How do you grip a helical surface where an exposed phenylalanine and small alanines lie among glutamates and basic side chains? A binder has to cover the greasy parts without leaving buried charges short of partners. That is the problem this nanobody faces on a phasin protein from the Rhizobium/Agrobacterium group. All structures and outcomes here are computed, not measured.

Target sequence: MTEFQDIRIVELSEGESGAAEGPLTTMVLQLSADTPAAWSDAFNETWKGRASVMRRAATACGGTITSACMPYELQSQITEMNKIIAETNAFYRHSVEQAAARQDLELKHLKATLKYD

Starting nanobody: DVQLVESGGGLVQAGGSLRLSCAASGFTSKYYIMYWGRQAPGKGREWVSGILAGGSTKAYASSVKGRFTISRDNAKNTLYLQMNNLKPEDTALYYCAKVDIDDDGAHEYWGQGTQVTVSS

Computed backbone of the complex, before any changes:
Amino acid sequence: MTEFQDIRIVELSEGESGAAEGPLTTMVLQLSADTPAAWSDAFNETWKGRASVMRRAATACGGTITSACMPYELQSQITEMNKIIAETNAFYRHSVEQAAARQDLELKHLKATLKYD
Amino acid sequence: DVQLVESGGGLVQAGGSLRLSCAASGFTSKYYIMYWGRQAPGKGREWVSGILAGGSTKAYASSVKGRFTISRDNAKNTLYLQMNNLKPEDTALYYCAKVDIDDDGAHEYWGQGTQVTVSS
Repeated sequence: MTEFQDIRIVELSEGESGAAEGPLTTMVLQLSADTPAAWSDAFNETWKGRASVMRRAATACGGTITSACMPYELQSQITEMNKIIAETNAFYRHSVEQAAARQDLELKHLKATLKYD
Repeated sequence: DVQLVESGGGLVQAGGSLRLSCAASGFTSKYYIMYWGRQAPGKGREWVSGILAGGSTKAYASSVKGRFTISRDNAKNTLYLQMNNLKPEDTALYYCAKVDIDDDGAHEYWGQGTQVTVSS
């Protein structure tokens, strides 16, 4: 991956959504790209960390976010997901940008120390 | 009300260490992404470090990685920045922040800051 582009929700996956989970319905939301593992981990940690304000569980993996909720809750869940997605994008971009800058500096230092004779 | 009160700054010689504290009140900090930032004279505010709401994932600016450690004590509702091997270029006003998200996007609510001065 040469450059991170912000992740966003694209649509509800009708084919993967609809299964009953007790009184709840499984909802699968497609994302704009497959998420890097670290991005998914950050989203999931942040969502789980806000358990007191998040009524329903949600899990990001690969190219989807999956949640079990009442159908009438889905729009409010998407609103909260968008907030956490925005935080995750920002946090992940900081991490990727800082790692790339460090590696560039390390390569320049290594290059300056090499001898070719 | 939401308040962030930084402390622990001071004057220290190069190579020394300081631990900054950010006492949070009016919210439970473990539920939020928290940042440390700094502003040196004549420069804009620079992001220094962040910690996710769960507390296990942390990130650092390349200029401080390996020297600074962010942490959180949930029982005390307090964020910390352990700064080791300090350099004169670390001299700045250090702030902590709560990250808030609303309909307009991500917003950062910053404290008033604590001064760190590193002499050589």

Numbering runs sequentially along each chain, with no antibody scheme. Every mutation is in the binder, and each variant is built on and compared with the current lead, initially this starting design.

Is the interaction likely to be reinforced by Tyr35 to Arg, replacing a CDR1 ring that grazes target Ala90, Phe91 and His94? No, it is predicted to be undermined. No reliable bound arrangement emerges, perhaps because a charge sits poorly against this largely nonpolar patch.

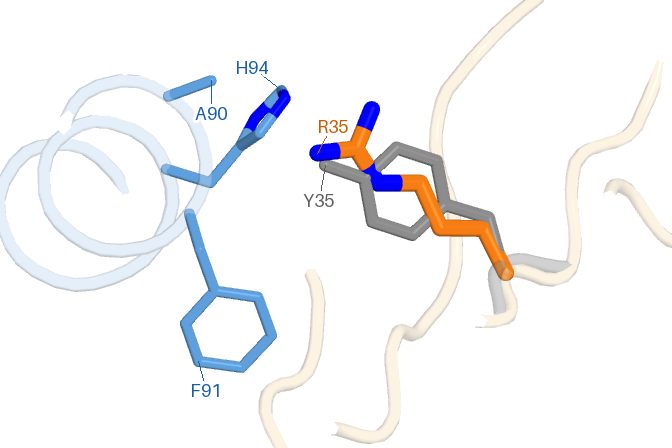
Tyr35 to Arg overlaid on the earlier pose, with the old side chain gray, the new one orange and target Ala90, Phe91 and His94 blue. These views use one predicted model apiece and draw its polar contacts as dashes; the text counts only contacts that most of the models share.

Ala53 in CDR2 rests against target Thr46. With Ala53 to Leu, would the binder hold on more firmly? No, less firmly, by prediction. The model cannot place this variant with confidence, and the contacts do not reveal why.

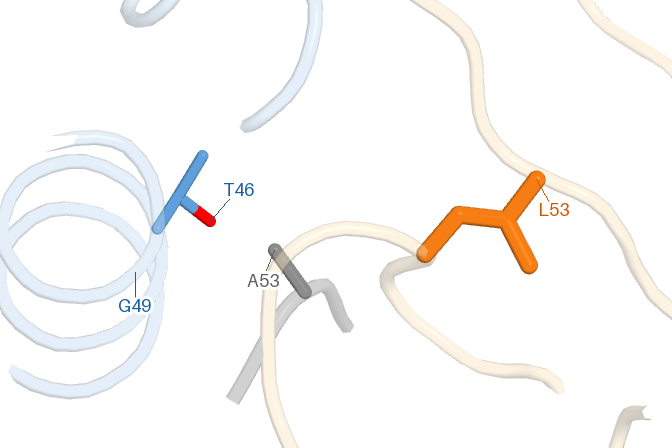
Ala53 to Leu beside target Thr46 and Gly49.

Would ordering Tyr31 to Glu, Tyr32 to His, Ala53 to Leu and Val99 to Ser together give me a better binder? In CDR1, Tyr31 leans on target Arg50 and makes a backbone hydrogen bond to it, while Tyr32 only brushes it. Ala53 meets target Thr46, and Val99 in CDR3 skims target Glu87.

Yes, a far better binder is predicted, and it becomes the current lead. Glu31 keeps the backbone bond, His32 stays peripheral, Leu53 spans target Thr46 and Gly49, and Ser99 hydrogen-bonds to target Glu87. Binder Tyr35 settles onto target Phe91, and binder Ala106 onto target Ala86 and Glu87, although binder Gly55, Ser56 and Thr57 lose backbone bonds to target Glu45. A hydroxyl plausibly suits the glutamate better than valine does, but no single mutation can take the credit. Notice that Leu53, unfavorable alone, is accommodated in this company.

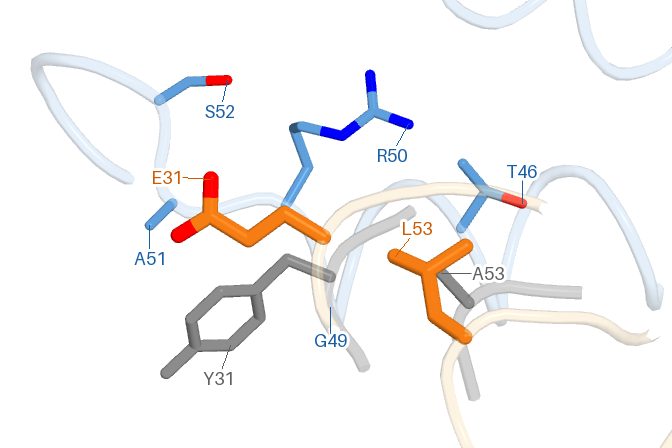
Tyr31 to Glu and Ala53 to Leu near target Thr46, Gly49 and Arg50.

Leu52 in CDR2 nestles among target Ala42, Glu45 and Phe91. Would the Leu52 to Phe variant be expected to bind less well than the current lead? Yes, much weaker binding is predicted. There is no dependable model of the complex, which suggests that a rigid ring fits this space poorly.

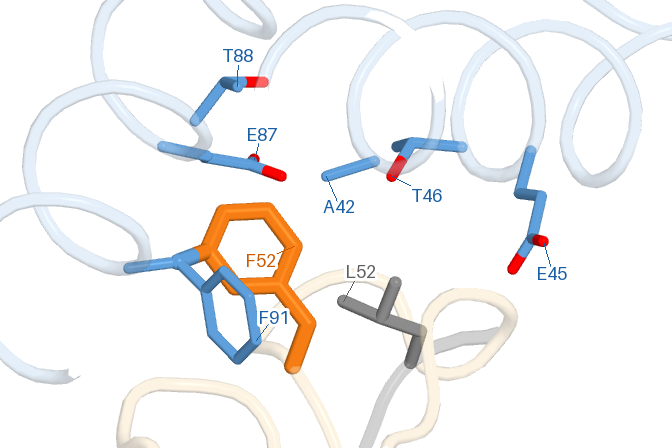
Leu52 to Phe among target Ala42, Glu45, Thr46 and Phe91.

Is the binder worse after Tyr35 to Asn, Leu52 to Asn and Ile101 to Glu? The first two original residues share target Phe91, while Ile101 in CDR3 lies against target Lys83 and Glu87. Yes, it is predicted to bind far worse, with no clear docking position. Stripping three hydrophobic contacts is a likely cause, though their effects cannot be separated.

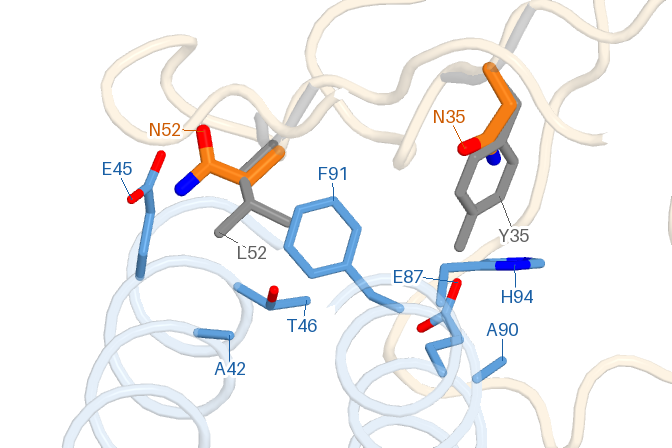
Leu52 to Asn and Tyr35 to Asn overlaid on the earlier pose, near target Ala42, Glu45, Phe91 and His94.

Would you expect Leu52 to Glu, Gly54 to Ala, Ile101 to Val and Ala106 to Gly to help engagement? In CDR2, Leu52 touches target Ala42, Glu45 and Phe91, and the Gly54 backbone bonds to that glutamate. In CDR3, Ile101 and Ala106 both contact target Glu87. No, they are predicted to hinder it severely. The binding geometry becomes uncertain. Placing an acid beside target Glu45 is one suspect among the four changes.

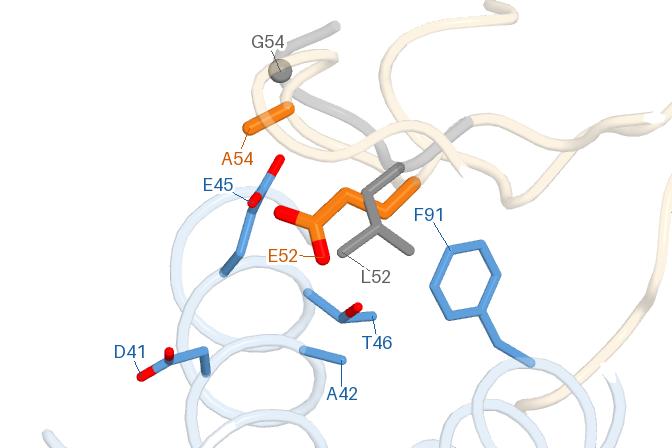
Leu52 to Glu and Gly54 to Ala overlaid on the earlier pose, near target Ala42, Glu45 and Phe91.

Ile51 in CDR2 hardly reaches target Phe91. Is Ile51 to Phe likely to strengthen the interaction? No, it is predicted to weaken greatly, leaving no convincing complex. This position usually points into the nanobody core, so extra bulk may disturb the loop's support.

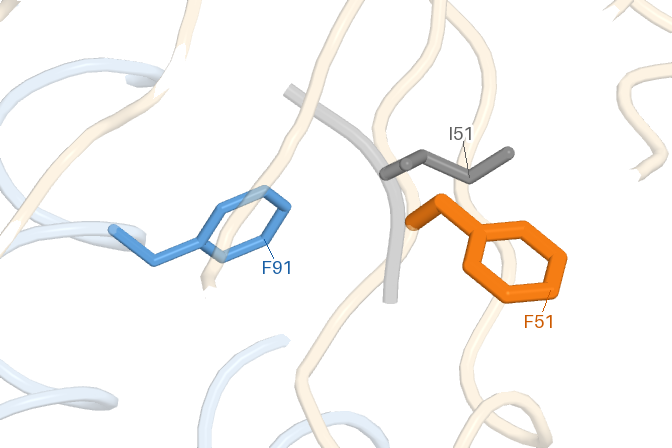
Ile51 to Phe with target Phe91.

Thr57 in CDR2 hydrogen-bonds to target Glu45 and touches target Phe91. Would Thr57 to Ile give a firmer hold? No, the predicted hold is about as firm as before, so the current lead stays. Ile57 lies against target Asp41, Glu45 and Phe91, and the added packing may offset the lost bond.

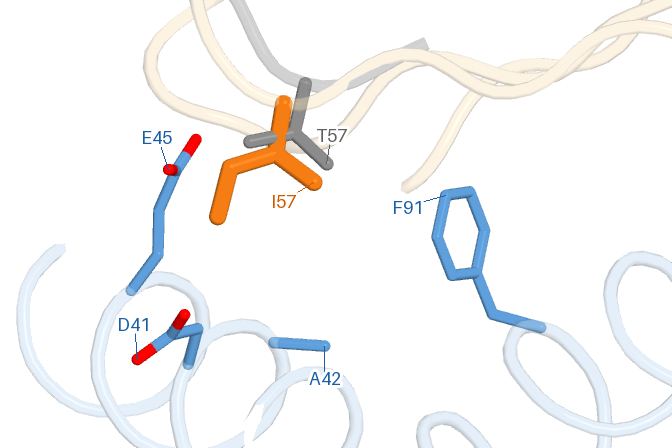
Thr57 to Ile beside target Asp41, Glu45 and Phe91.

Would I get a better binder by ordering Ser99 to Lys, exchanging the hydroxyl that bonds to target Glu87 for a positive charge? No, a far worse one is predicted, and its placement is unresolved. Opposite charges need suitable geometry to pair, and lysine may simply be too long here.

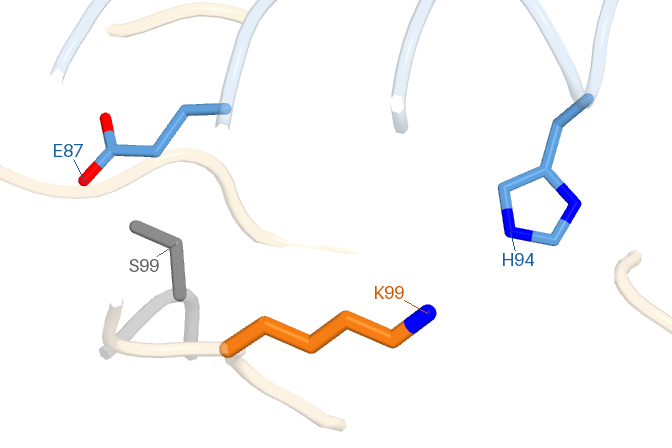
Ser99 to Lys with target Glu87 and His94.

Glu31 holds target Arg50 through a backbone hydrogen bond. Is Glu31 to Val predicted to bind less well than the current lead? Yes, far poorer binding is expected, and the model finds no trustworthy fit. Valine may lose a favorable attraction to the arginine, or its branching may shift the backbone.

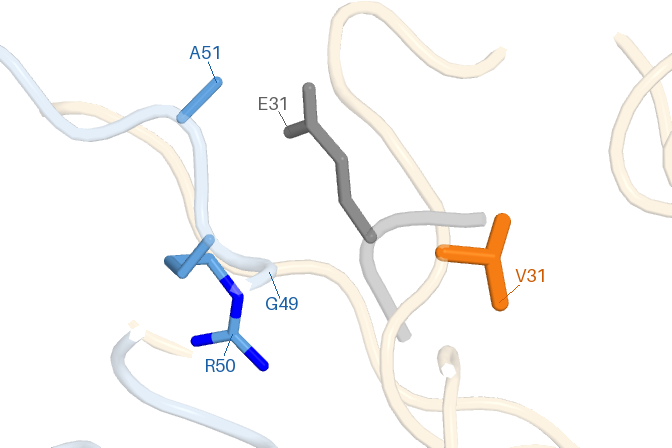
Glu31 to Val overlaid on the earlier pose, near target Gly49, Arg50 and Ala51.

Does Thr57 to Tyr, at the position touching target Glu45 and Phe91, leave a worse binder than the current lead? Yes, far worse in the prediction. Tyr57 gives up both partners to contact and hydrogen-bond with target Asp41. Binder Gly55 and Ser56 gain bonds to target Glu45, but binder Ser62 loses one to target Gln98, and binder Ala106 leaves target Glu87. The large ring seems to shift the wider interface.

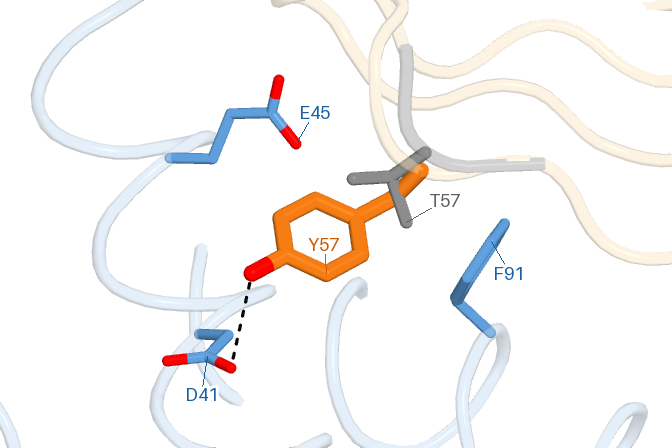
Thr57 to Tyr beside target Asp41, Glu45 and Phe91.

Would you expect Thr57 to Ile, Asp100 to Asn and Ile101 to Val to help the binder engage? Thr57 contacts target Glu45 and Phe91, Asp100 in CDR3 has no consistent partner, and Ile101 meets target Lys83 and Glu87.

Yes, they are predicted to help, and this variant becomes the current lead. Ile57 again covers target Asp41, Glu45 and Phe91, Asn100 grazes target Glu87, and Val101 retains both partners. Binder Tyr35 gains contact with target His94, while binder Ser62 loses a hydrogen bond to target Gln98. Since Ile57 alone changes little, the CDR3 mutations probably contribute, perhaps by removing a negative charge near target Glu87.

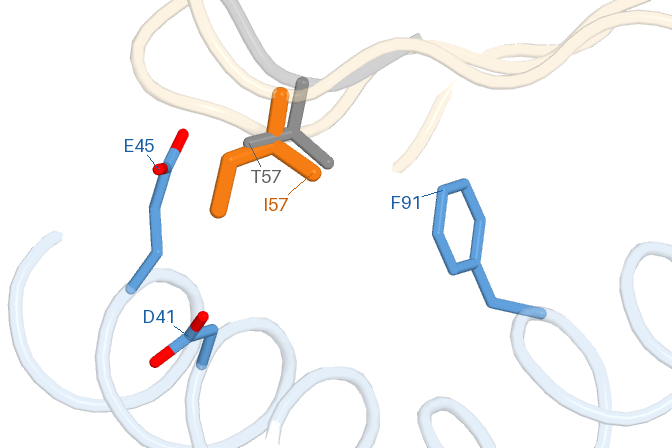
Thr57 to Ile among target Asp41, Glu45 and Phe91.

Are Ile33 to Thr, Gly50 to Val and Ser99 to Asn likely to reinforce the interaction? Ile33 in CDR1 presses on target Glu87 and Phe91, Gly50 in CDR2 just reaches that ring, and Ser99 bonds to that glutamate. No, they are predicted to undermine it badly. No assured binding mode remains, possibly because the changes both crowd this patch and make it more polar.

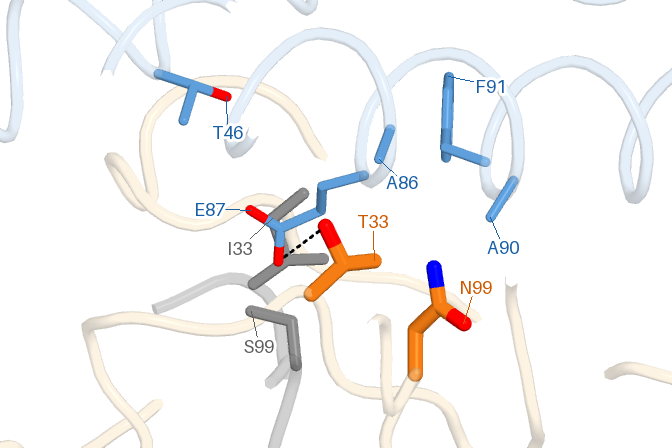
Ile33 to Thr and Ser99 to Asn near target Glu87, Ala90 and Phe91.

With Leu52 to Gln, at the position between target Ala42, Glu45 and Phe91, would the grip be firmer? No, it is modelled as less firm. Gln52 keeps all those neighbors and even adds a hydrogen bond to target Thr46. That bond probably fails to repay the cost of pulling an amide out of water.

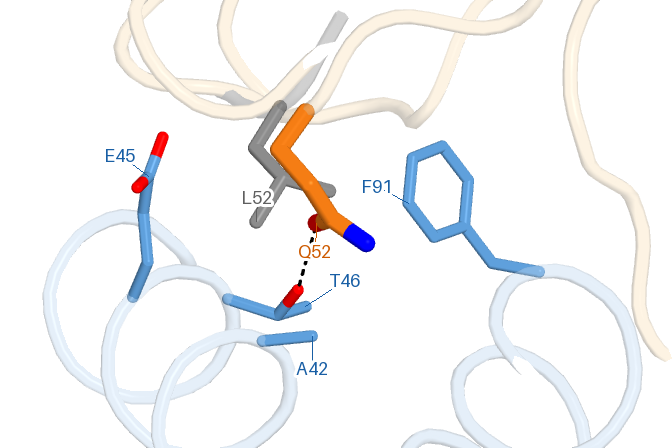
Leu52 to Gln among target Ala42, Glu45, Thr46 and Phe91.

Ser29 in CDR1 makes no lasting contact with the target. Would ordering Ser29 to Phe give me a better binder than I have now? Yes, a better one is predicted, and it becomes the current lead. Phe29 has no steady partner either, but binder Glu31 now rests on target Arg50 and hydrogen-bonds to the backbone of target Ala51. The ring may act indirectly by shaping CDR1.

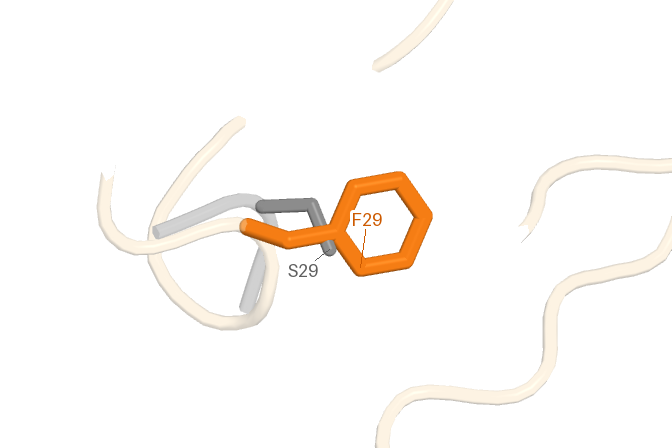
Ser29 to Phe, with no target residue close enough to draw.

Would a variant with Leu52 to Phe, Leu53 to Gly and Gly54 to Phe be expected to bind less well than the current lead? Leu52 contacts target Ala42, Glu45 and Phe91, Leu53 covers target Thr46 and Gly49, and the Leu53 and Gly54 backbones bond to target Glu45.

Yes, much weaker binding is predicted. Phe52 loses target Glu45, Gly53 disengages, and Phe54 lies on target Glu45 and Gly49. Both backbone bonds disappear, as does the bond from binder Glu31 to target Ala51. New contacts from binder Ser56 and Ile57 apparently cannot compensate.

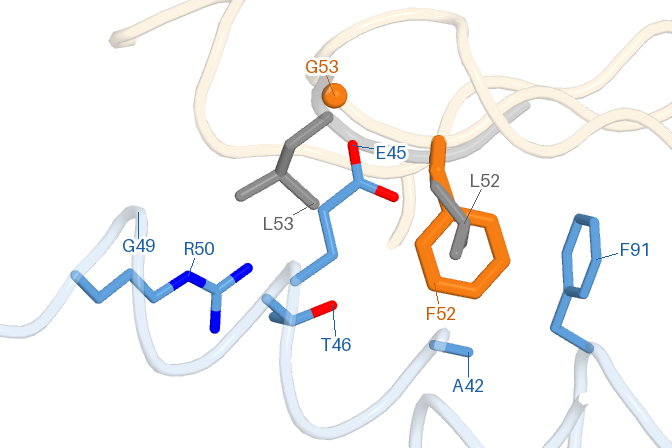
Leu52 to Phe and Leu53 to Gly near target Ala42, Glu45, Thr46, Gly49 and Phe91.

The best design overall carries Ser29 to Phe, Tyr31 to Glu, Tyr32 to His, Ala53 to Leu, Thr57 to Ile, Val99 to Ser, Asp100 to Asn and Ile101 to Val. It is predicted to bind far better than the start, with a confidently modelled interface.

Final sequence: DVQLVESGGGLVQAGGSLRLSCAASGFTFKEHIMYWGRQAPGKGREWVSGILLGGSIKAYASSVKGRFTISRDNAKNTLYLQMNNLKPEDTALYYCAKSNVDDDGAHEYWGQGTQVTVSS

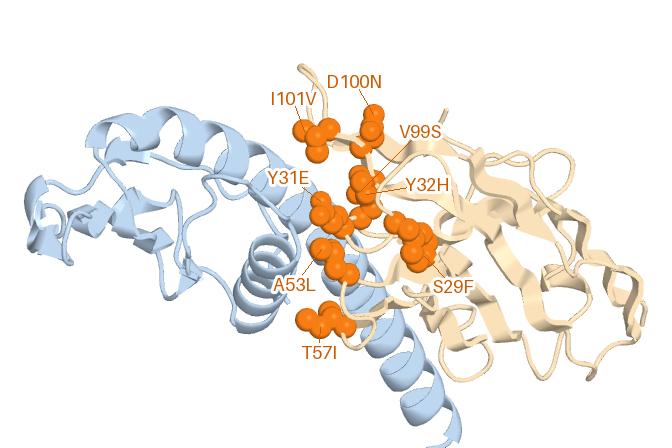
The final complex, with the target pale blue, the binder pale orange and side chains that differ from the start as orange spheres.

So what does this target want? The predictions favor a fitted hydrophobic collar around target Phe91, made of binder Ile33, Tyr35, Leu52, Ile57 and Ala59, with framework Trp47 against target His94 and Gln98. They favor specific hydrogen bonds to the surrounding charged residues: the binder backbone at 53 and 54 for target Glu45, a small hydroxyl at binder 99 for target Glu87, and binder Glu31 for the loop at target Arg50 and Ala51. Compact nonpolar side chains at binder 101 and 106 complete the cover around target Glu87.

The predictions discourage aromatic rings at binder 51, 52 and 57, polar replacements for Leu52, long positive side chains at 35 and 99, and valine at 31. They also favor looking beyond direct contacts, as with Phe29, and judging mutations in combination, as with Leu53.